# Review of a minibinder against an alphaproteobacterial phosphohistidine phosphatase

The starting design is a 65-residue minibinder that rests its first and third helices against a phosphohistidine phosphatase from Alphaproteobacteria, possibly a single domain of the protein. All structures and binding effects here are computed, and none is measured.

Target sequence: MMVNKNLFLLRHAKSELNPDFDDKDRILSTKGVIDSELVGQYLTKLDSQPEYIICSSAKRTLQTFQIISELLRKKTENYITDDLYNASLEEIIKIINDIPENFQNVMLIGHNPGIHNIATYLSSPSKESIYLKLLQSYPTSTLSILNFNIVSWNKARYQSGKLIDLTEPKILKK

Starting binder: MRDSSRNRIFISIDILRFYFTEEELDAFMPDGEVERDEDGVEFTFDSTEDAEAFLDALIEALARR

A model of the two together, with the target as the first chain:
Amino acid sequence: MMVNKNLFLLRHAKSELNPDFDDKDRILSTKGVIDSELVGQYLTKLDSQPEYIICSSAKRTLQTFQIISELLRKKTENYITDDLYNASLEEIIKIINDIPENFQNVMLIGHNPGIHNIATYLSSPSKESIYLKLLQSYPTSTLSILNFNIVSWNKARYQSGKLIDLTEPKILKK
Amino acid sequence: MRDSSRNRIFISIDILRFYFTEEELDAFMPDGEVERDEDGVEFTFDSTEDAEAFLDALIEALARR
């Protein structure tokens, strides 16, 4: 039975560059906190909101997750995993294919280039402005939303999704 | 942050290399002005019609992958 599924792909917010910290321990900047709040507020206005959030174990992704999770108020489940930390495209595909089938609206919070690559890999190409912008860049705090009409998450395959939203804090502030 | 204009198109280098080999990239390059840097490739065309034709070809090429 075909079911509408939404995949929310979020790159973590802007972090501090501090050469004394290991990469995994870098924290969000003040801008990153503000931007995470903007993304979280945007998500609260959507008809379909994340039910399940899979988050990389890096500090910057966890902080992004924590800010958004506070704002969502709806019950969400989460899974913090090292598997999303600087994950390759192939590793992210595996995570998506293993999403429990009781969740239809799922968010991943991860890192470039993997999160940008999975967004382009799964999106059906089009002349729509959001698809063309997707090909250009995926800055920190970029959120894409892909819609699938599929029987299970393991059918989320190459170009099988429709990019229905692409936004970032610069756009949300308008 | 770089915006595409009607006769300038910027595409991330990581995305181009994800879809195309170096040989395919070289063959795909349009006659217009091409500027590559570490972040991506900017294509500049003489007209919006040429830029739109390039986008049509790019979208078709991506769809066939």

On the binder's helix 1, I15 lies against target H116, T120 and L135, and F18 against target L89 and Y121. Binder Y19 hydrogen-bonds to the backbone of target T120 and leans on target Y158. On helix 3, L55 meets target L132, D56 forms a salt bridge with target K127, and I59 and L62 share the surface around target P125 and Y131. Binder S12, on strand 1, makes a backbone hydrogen bond with target L135.

Each round applies one or more swaps to the parent sequence, the best design up to that point. Swaps always refer to the binder.

Round 1. Computed for Y19K: weaker binding to the target. The helix 1 tyrosine offers a hydroxyl to the backbone of target T120 and a ring to target Y158. With lysine, the binder cannot be placed reliably. A flexible, charged chain is probably a poor substitute for a ring on this surface, and the swap is dropped.

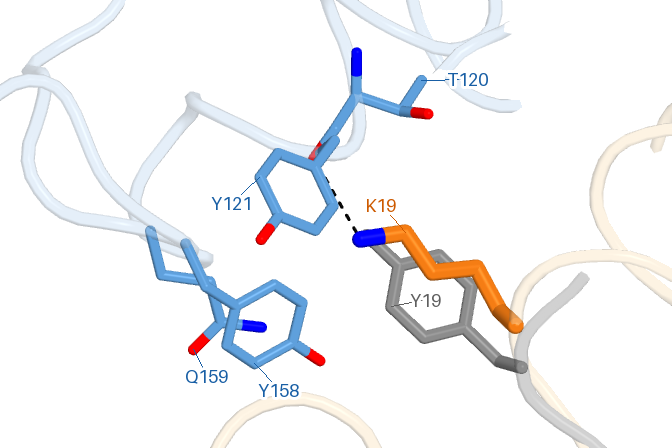
Y19K near target T120, Y121 and Y158, with the old side chain gray, the new one orange and target residues blue. Only one of the repeated predictions is pictured each time, with dashes for its possible hydrogen bonds; the text counts only contacts that most of the models share.

Round 2. With R2P+F18Y+L62Y in place, predicted binding is much weaker than for the parent sequence. Loop residue R2 only grazes target Q136, whereas F18 and L62 occupy the patches at target L89/Y121 and P125/Y131. The variant has no dependable pose. Either tyrosine might crowd its patch or bury a hydroxyl, but the swaps cannot be judged separately. None is kept.

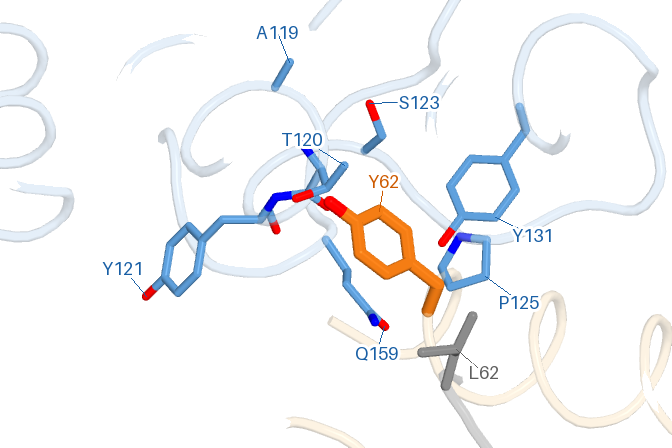
L62Y near target P125, Y131 and Q159, with the variant laid onto the parent's pose.

Round 3. In this model, I59K appears to leave the binder far worse at binding the target. I59 on helix 3 nestles against target P125, S126 and Y131, and the lysine variant finds no convincing placement. The likely cost is a charge on a largely nonpolar patch, close to the like charge of target K127. Isoleucine stays.

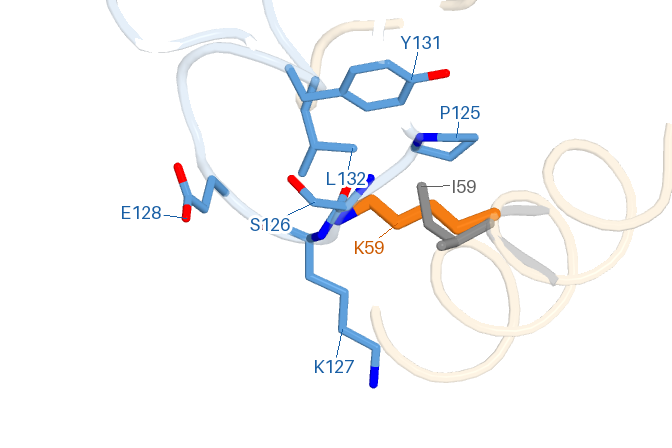
I59K near target P125, S126, K127 and Y131, with the variant laid onto the parent's pose.

Round 4. The way I see it, Y19F is a predicted gain for binding. Removing the hydroxyl gives up the hydrogen bond to target T120, and the ring moves from target Y158 to lie against T120 and Y121. Neighboring binder F18 trades target Y121 for N117. Taken with round 1, this suggests that the site values a nonpolar ring more than a polar group. Y19F enters the parent sequence.

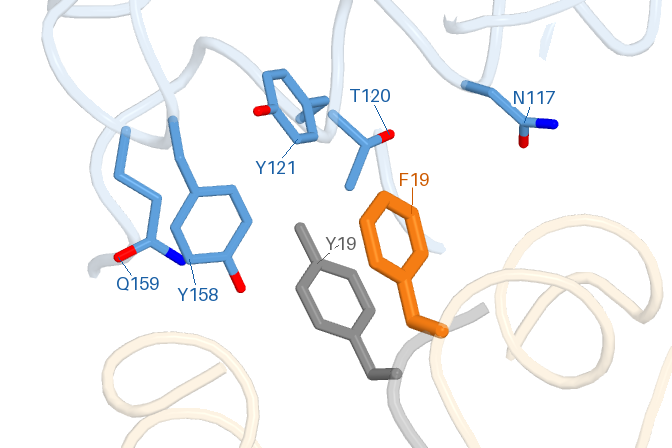
Y19F beside target T120, Y121 and Y158.

Round 5. Probably, I59N leaves the binder holding the target far less tightly, going by the prediction. In the current parent, I59 rests on target P125, while asparagine yields no trustworthy pose. Since a neutral amide fares as badly as lysine, lost hydrophobic contact is a better explanation than charge alone. The swap is discarded.

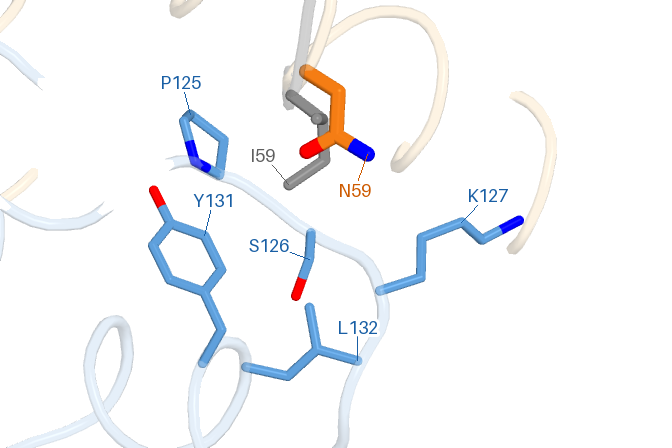
I59N near target P125, S126 and Y131, with the variant laid onto the parent's pose.

Round 6. Computed for D14Y+I15Q+L55W: weaker binding. On helix 1, Y14 only brushes target P113, which D14 contacts more fully. Q15 keeps the isoleucine's neighbors and adds hydrogen bonds to target N117 and T120. On helix 3, W55 holds target L132 but loses K127. Binder F18 and L62 also pick up target Y121 and Y131, respectively. The new bonds may not repay the burial of an amide, though no single swap can be blamed. The parent stands.

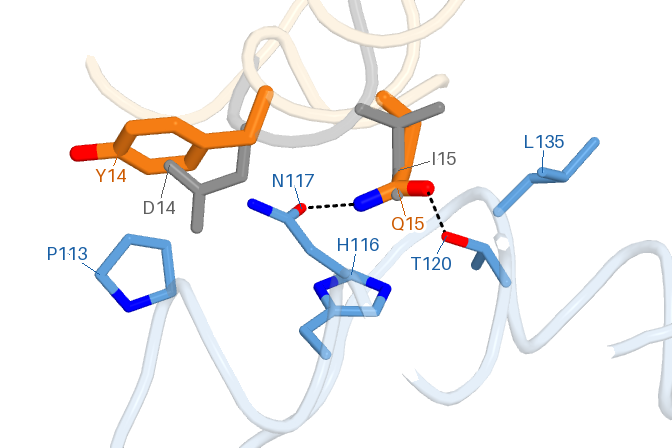
I15Q and D14Y beside target P113, H116, N117 and T120.

Round 7. With S12A in place, modelled binding is about the same as for the parent sequence. Alanine loses the serine's contact with target Q136 but keeps the hydrogen bond to target L135, which needs only backbone atoms. Binder F18 gains target Y121, and F19 gains target Y158. The serine hydroxyl seems dispensable, but the swap is not adopted.

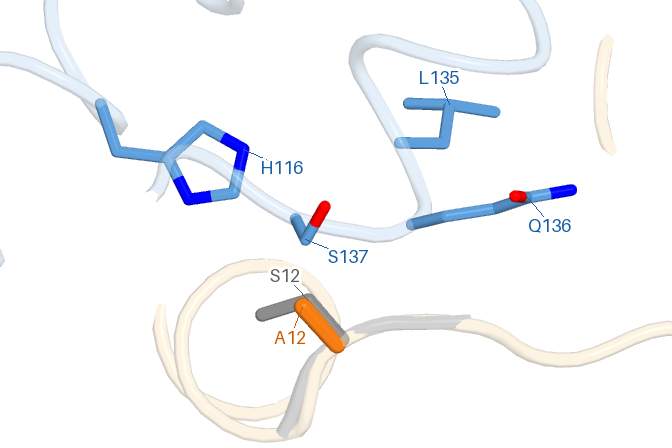
S12A beside target L135 and Q136.

Round 8. In this model, L55V appears to leave the binder no better or worse at binding. Leucine reaches target K127 and L132, and the shorter valine reaches only L132. A small aliphatic side chain seems sufficient at this spot on helix 3. The parent keeps leucine.

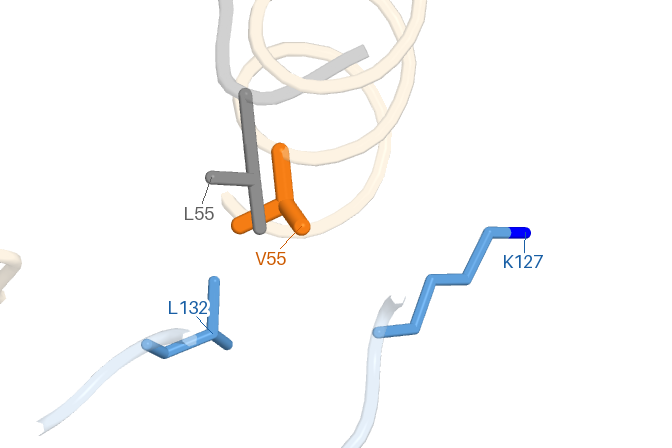
L55V beside target K127 and L132.

Round 9. I read L62M as a predicted gain for binding. In this parent, L62 touches target L135 and has backbone hydrogen bonds with target Y158 and Q159. Methionine keeps L135 and Q159, loses the Y158 bond and adds P125. Elsewhere, binder F18 gains target Y121, D56 settles against target K127, and D14 leaves target P113. A flexible, unbranched chain may fit better between P125 and L135. L62M is carried forward.

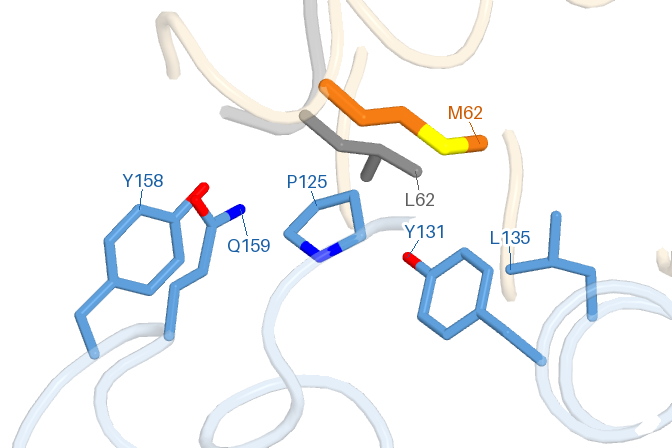
L62M among target P125, Y131, L135, Y158 and Q159.

Round 10. F18H probably leaves the binder much less tightly bound, according to the model. F18 covers target L89, T120 and Y121, and with histidine no reliable complex emerges. Histidine is also a flat ring, so its polarity is the likelier problem on this mostly hydrophobic patch. The swap is dropped.

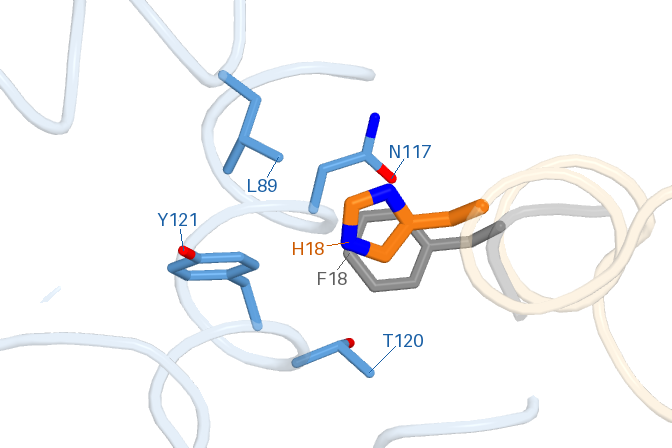
F18H near target L89, N117, T120 and Y121.

Round 11. Computed for L55W: much weaker binding. The binder shifts to a different pose, with tryptophan against target L135 where leucine meets target L132. Since valine is tolerated, bulk is the probable difficulty. W55 does stay on L132 in round 6, so its effect on the pose may depend on the surrounding sequence. L55 remains.

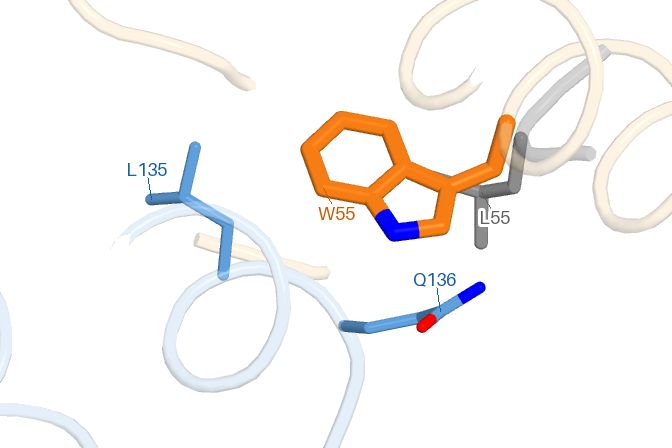
L55W beside target L135 and Q136, with the parent binder laid onto the new pose.

Round 12. With F10S+F18L+M62L in place, predicted binding roughly matches that of the parent sequence. S10 on strand 1 still meets target Q136. L18 touches target N117 in place of L89, T120 and Y121, and L62 reproduces the methionine's contacts. Position 18 apparently need not be aromatic. Undoing round 9 shows no net cost here, although the other swaps could be compensating. The set is not kept.

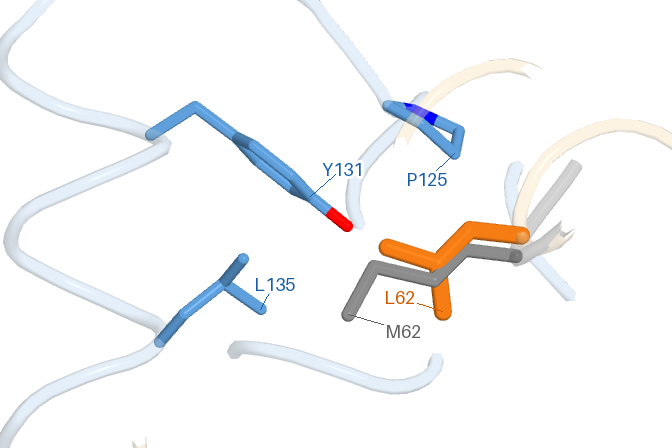
M62L beside target P125, Y131 and L135.

Round 13. In this model, M1N appears to make no real difference to binding. Neither methionine nor asparagine at the binder's N-terminus makes lasting contact with the target, which fits the outcome. The parent is unchanged.

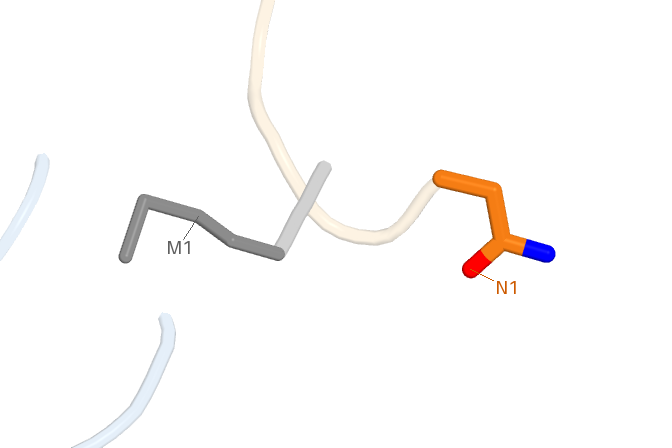
M1N, with the parent binder laid onto the new pose and no target residue close enough to draw.

Round 14. As I see it, M1E is a non-event for predicted binding. Glutamate also stays clear of the target, so even a charge at this loose end seems to go unnoticed. M1 stays.

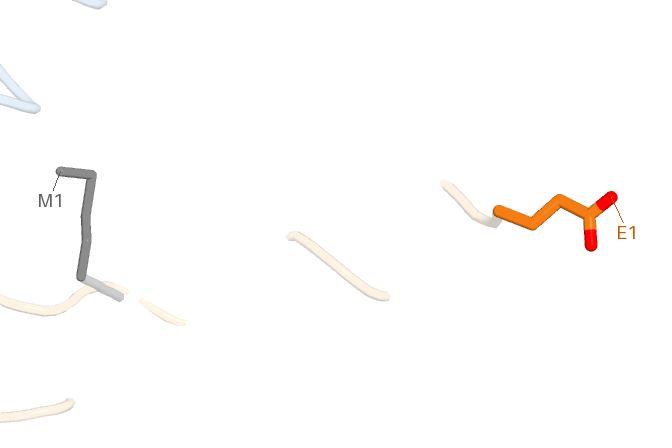
M1E, with the parent binder laid onto the new pose and no target residue within drawing range.

Round 15. M62V is expected to leave the binder far less tightly bound. Valine keeps target P125 and the backbone bond to Q159 but no longer reaches L135. Binder I59 slides from target P125 to L132, F10 loses target Q136, and D56 loses its packing against target K127. A new backbone bond from binder S12 to target Q136 does not make up for this. Valine is probably too short for a gap that leucine and methionine can span, and M62 stays.

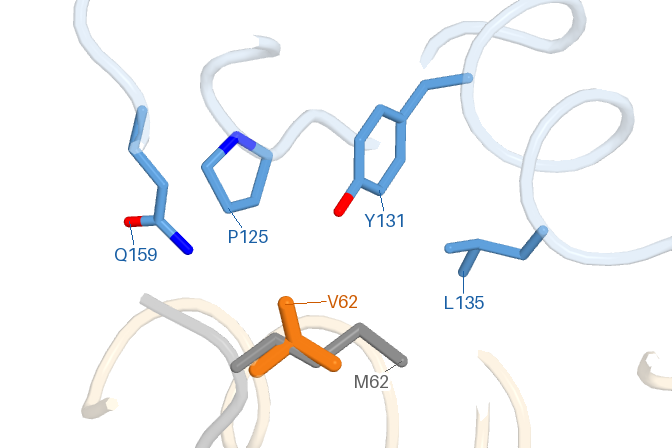
M62V among target P125, Y131, L135 and Q159.

Round 16. Computed for A63S: essentially unaltered binding. Both alanine and serine only skim target P125 and Q159 from the end of helix 3, so the added hydroxyl seems to have little to gain or disturb. The swap is not kept.

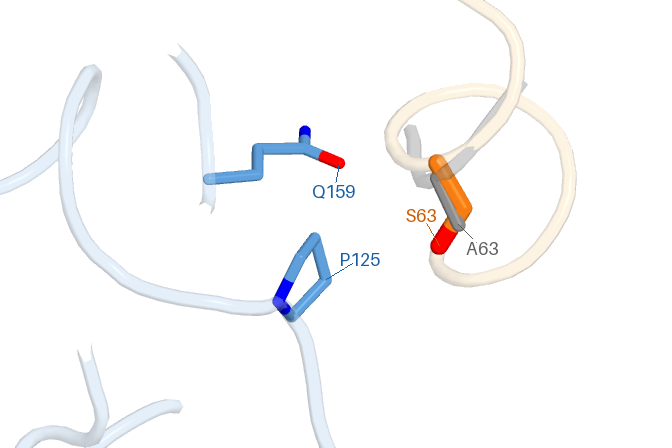
A63S beside target P125 and Q159.

Round 17. With F18I+I59V+R65K in place, predicted binding is much stronger than for the parent sequence. I18 keeps target T120 and Y121 and exchanges L89 for N117. V59 retains target P125, S126 and Y131, while terminal K65, like arginine, hardly reaches target Y158.

The surroundings also rearrange. Binder E60 now lies against target K127 and takes over the salt bridge from D56, I9 replaces F10 at target Q136, and S12 loses its backbone bond to target L135. Smaller hydrophobic side chains may let both helices seat better, but no swap is isolated. All three enter the parent sequence.

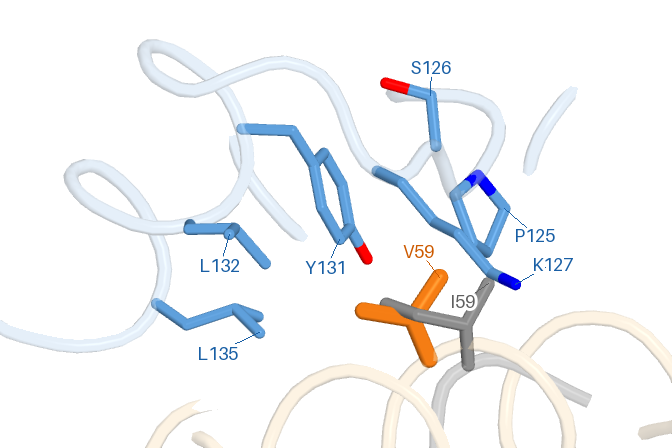
I59V among target P125, S126, K127 and Y131.

Round 18. In this model, I15V appears to leave the binder worse at binding. Valine keeps the isoleucine's contacts with target H116 and T120 and even adds L135, so the contacts do not explain the loss. The smaller side chain may simply fill the space less well. I15 is retained.

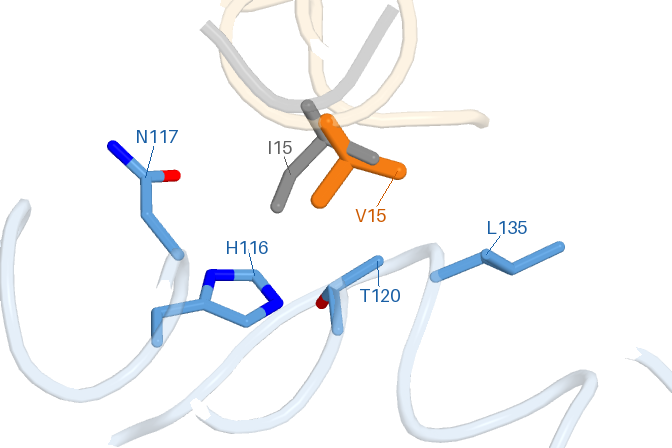
I15V among target H116, N117, T120 and L135.

Round 19. To my eye, R8T is neutral for predicted binding. Neither residue at this strand 1 position engages the target steadily. Binder L55 loses its contact with target L132, without evident cost. The swap is not adopted.

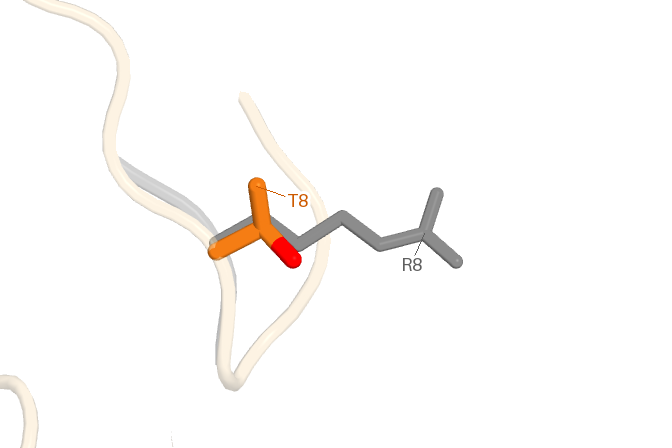
R8T, with no target residue close enough to draw.

The best design is the one from round 17, which carries F18I+Y19F+I59V+L62M+R65K. Its interface is modelled with confidence, and it is predicted to bind far better than the starting design.

Final binder: MRDSSRNRIFISIDILRIFFTEEELDAFMPDGEVERDEDGVEFTFDSTEDAEAFLDALVEAMARK

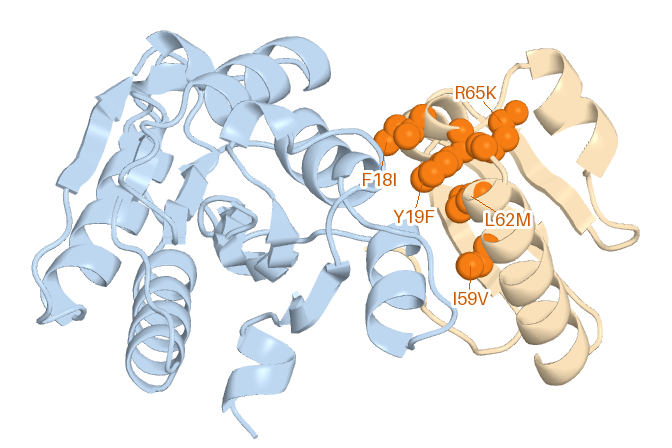
The final complex, with the target pale blue, the binder pale orange and side chains that differ from the start shown as orange spheres.

For this target, the predictions favor hydrophobic side chains of the right size on both binder helices. Helix 1 covers target H116, N117, T120 and Y121. It does best with isoleucine at 15, a nonpolar residue such as isoleucine at 18, and phenylalanine at 19, which also reaches target Y158. Helix 3 needs valine or isoleucine at 59 against target P125, S126 and Y131, and a longer chain at 62, preferably methionine, to span target P125 and L135. Leucine or valine suffices at 55, beside target L132. An acidic residue at 56 or 60 pairs with target K127, although no swap tests that pairing.

The predictions argue against polar or charged residues in these patches (histidine at 18, lysine at 19, lysine or asparagine at 59), against tryptophan at 55, and against shortening 15 or 62 to valine. Binder positions 1, 8, 12 and 63 tolerate the swaps tried, with no predicted benefit.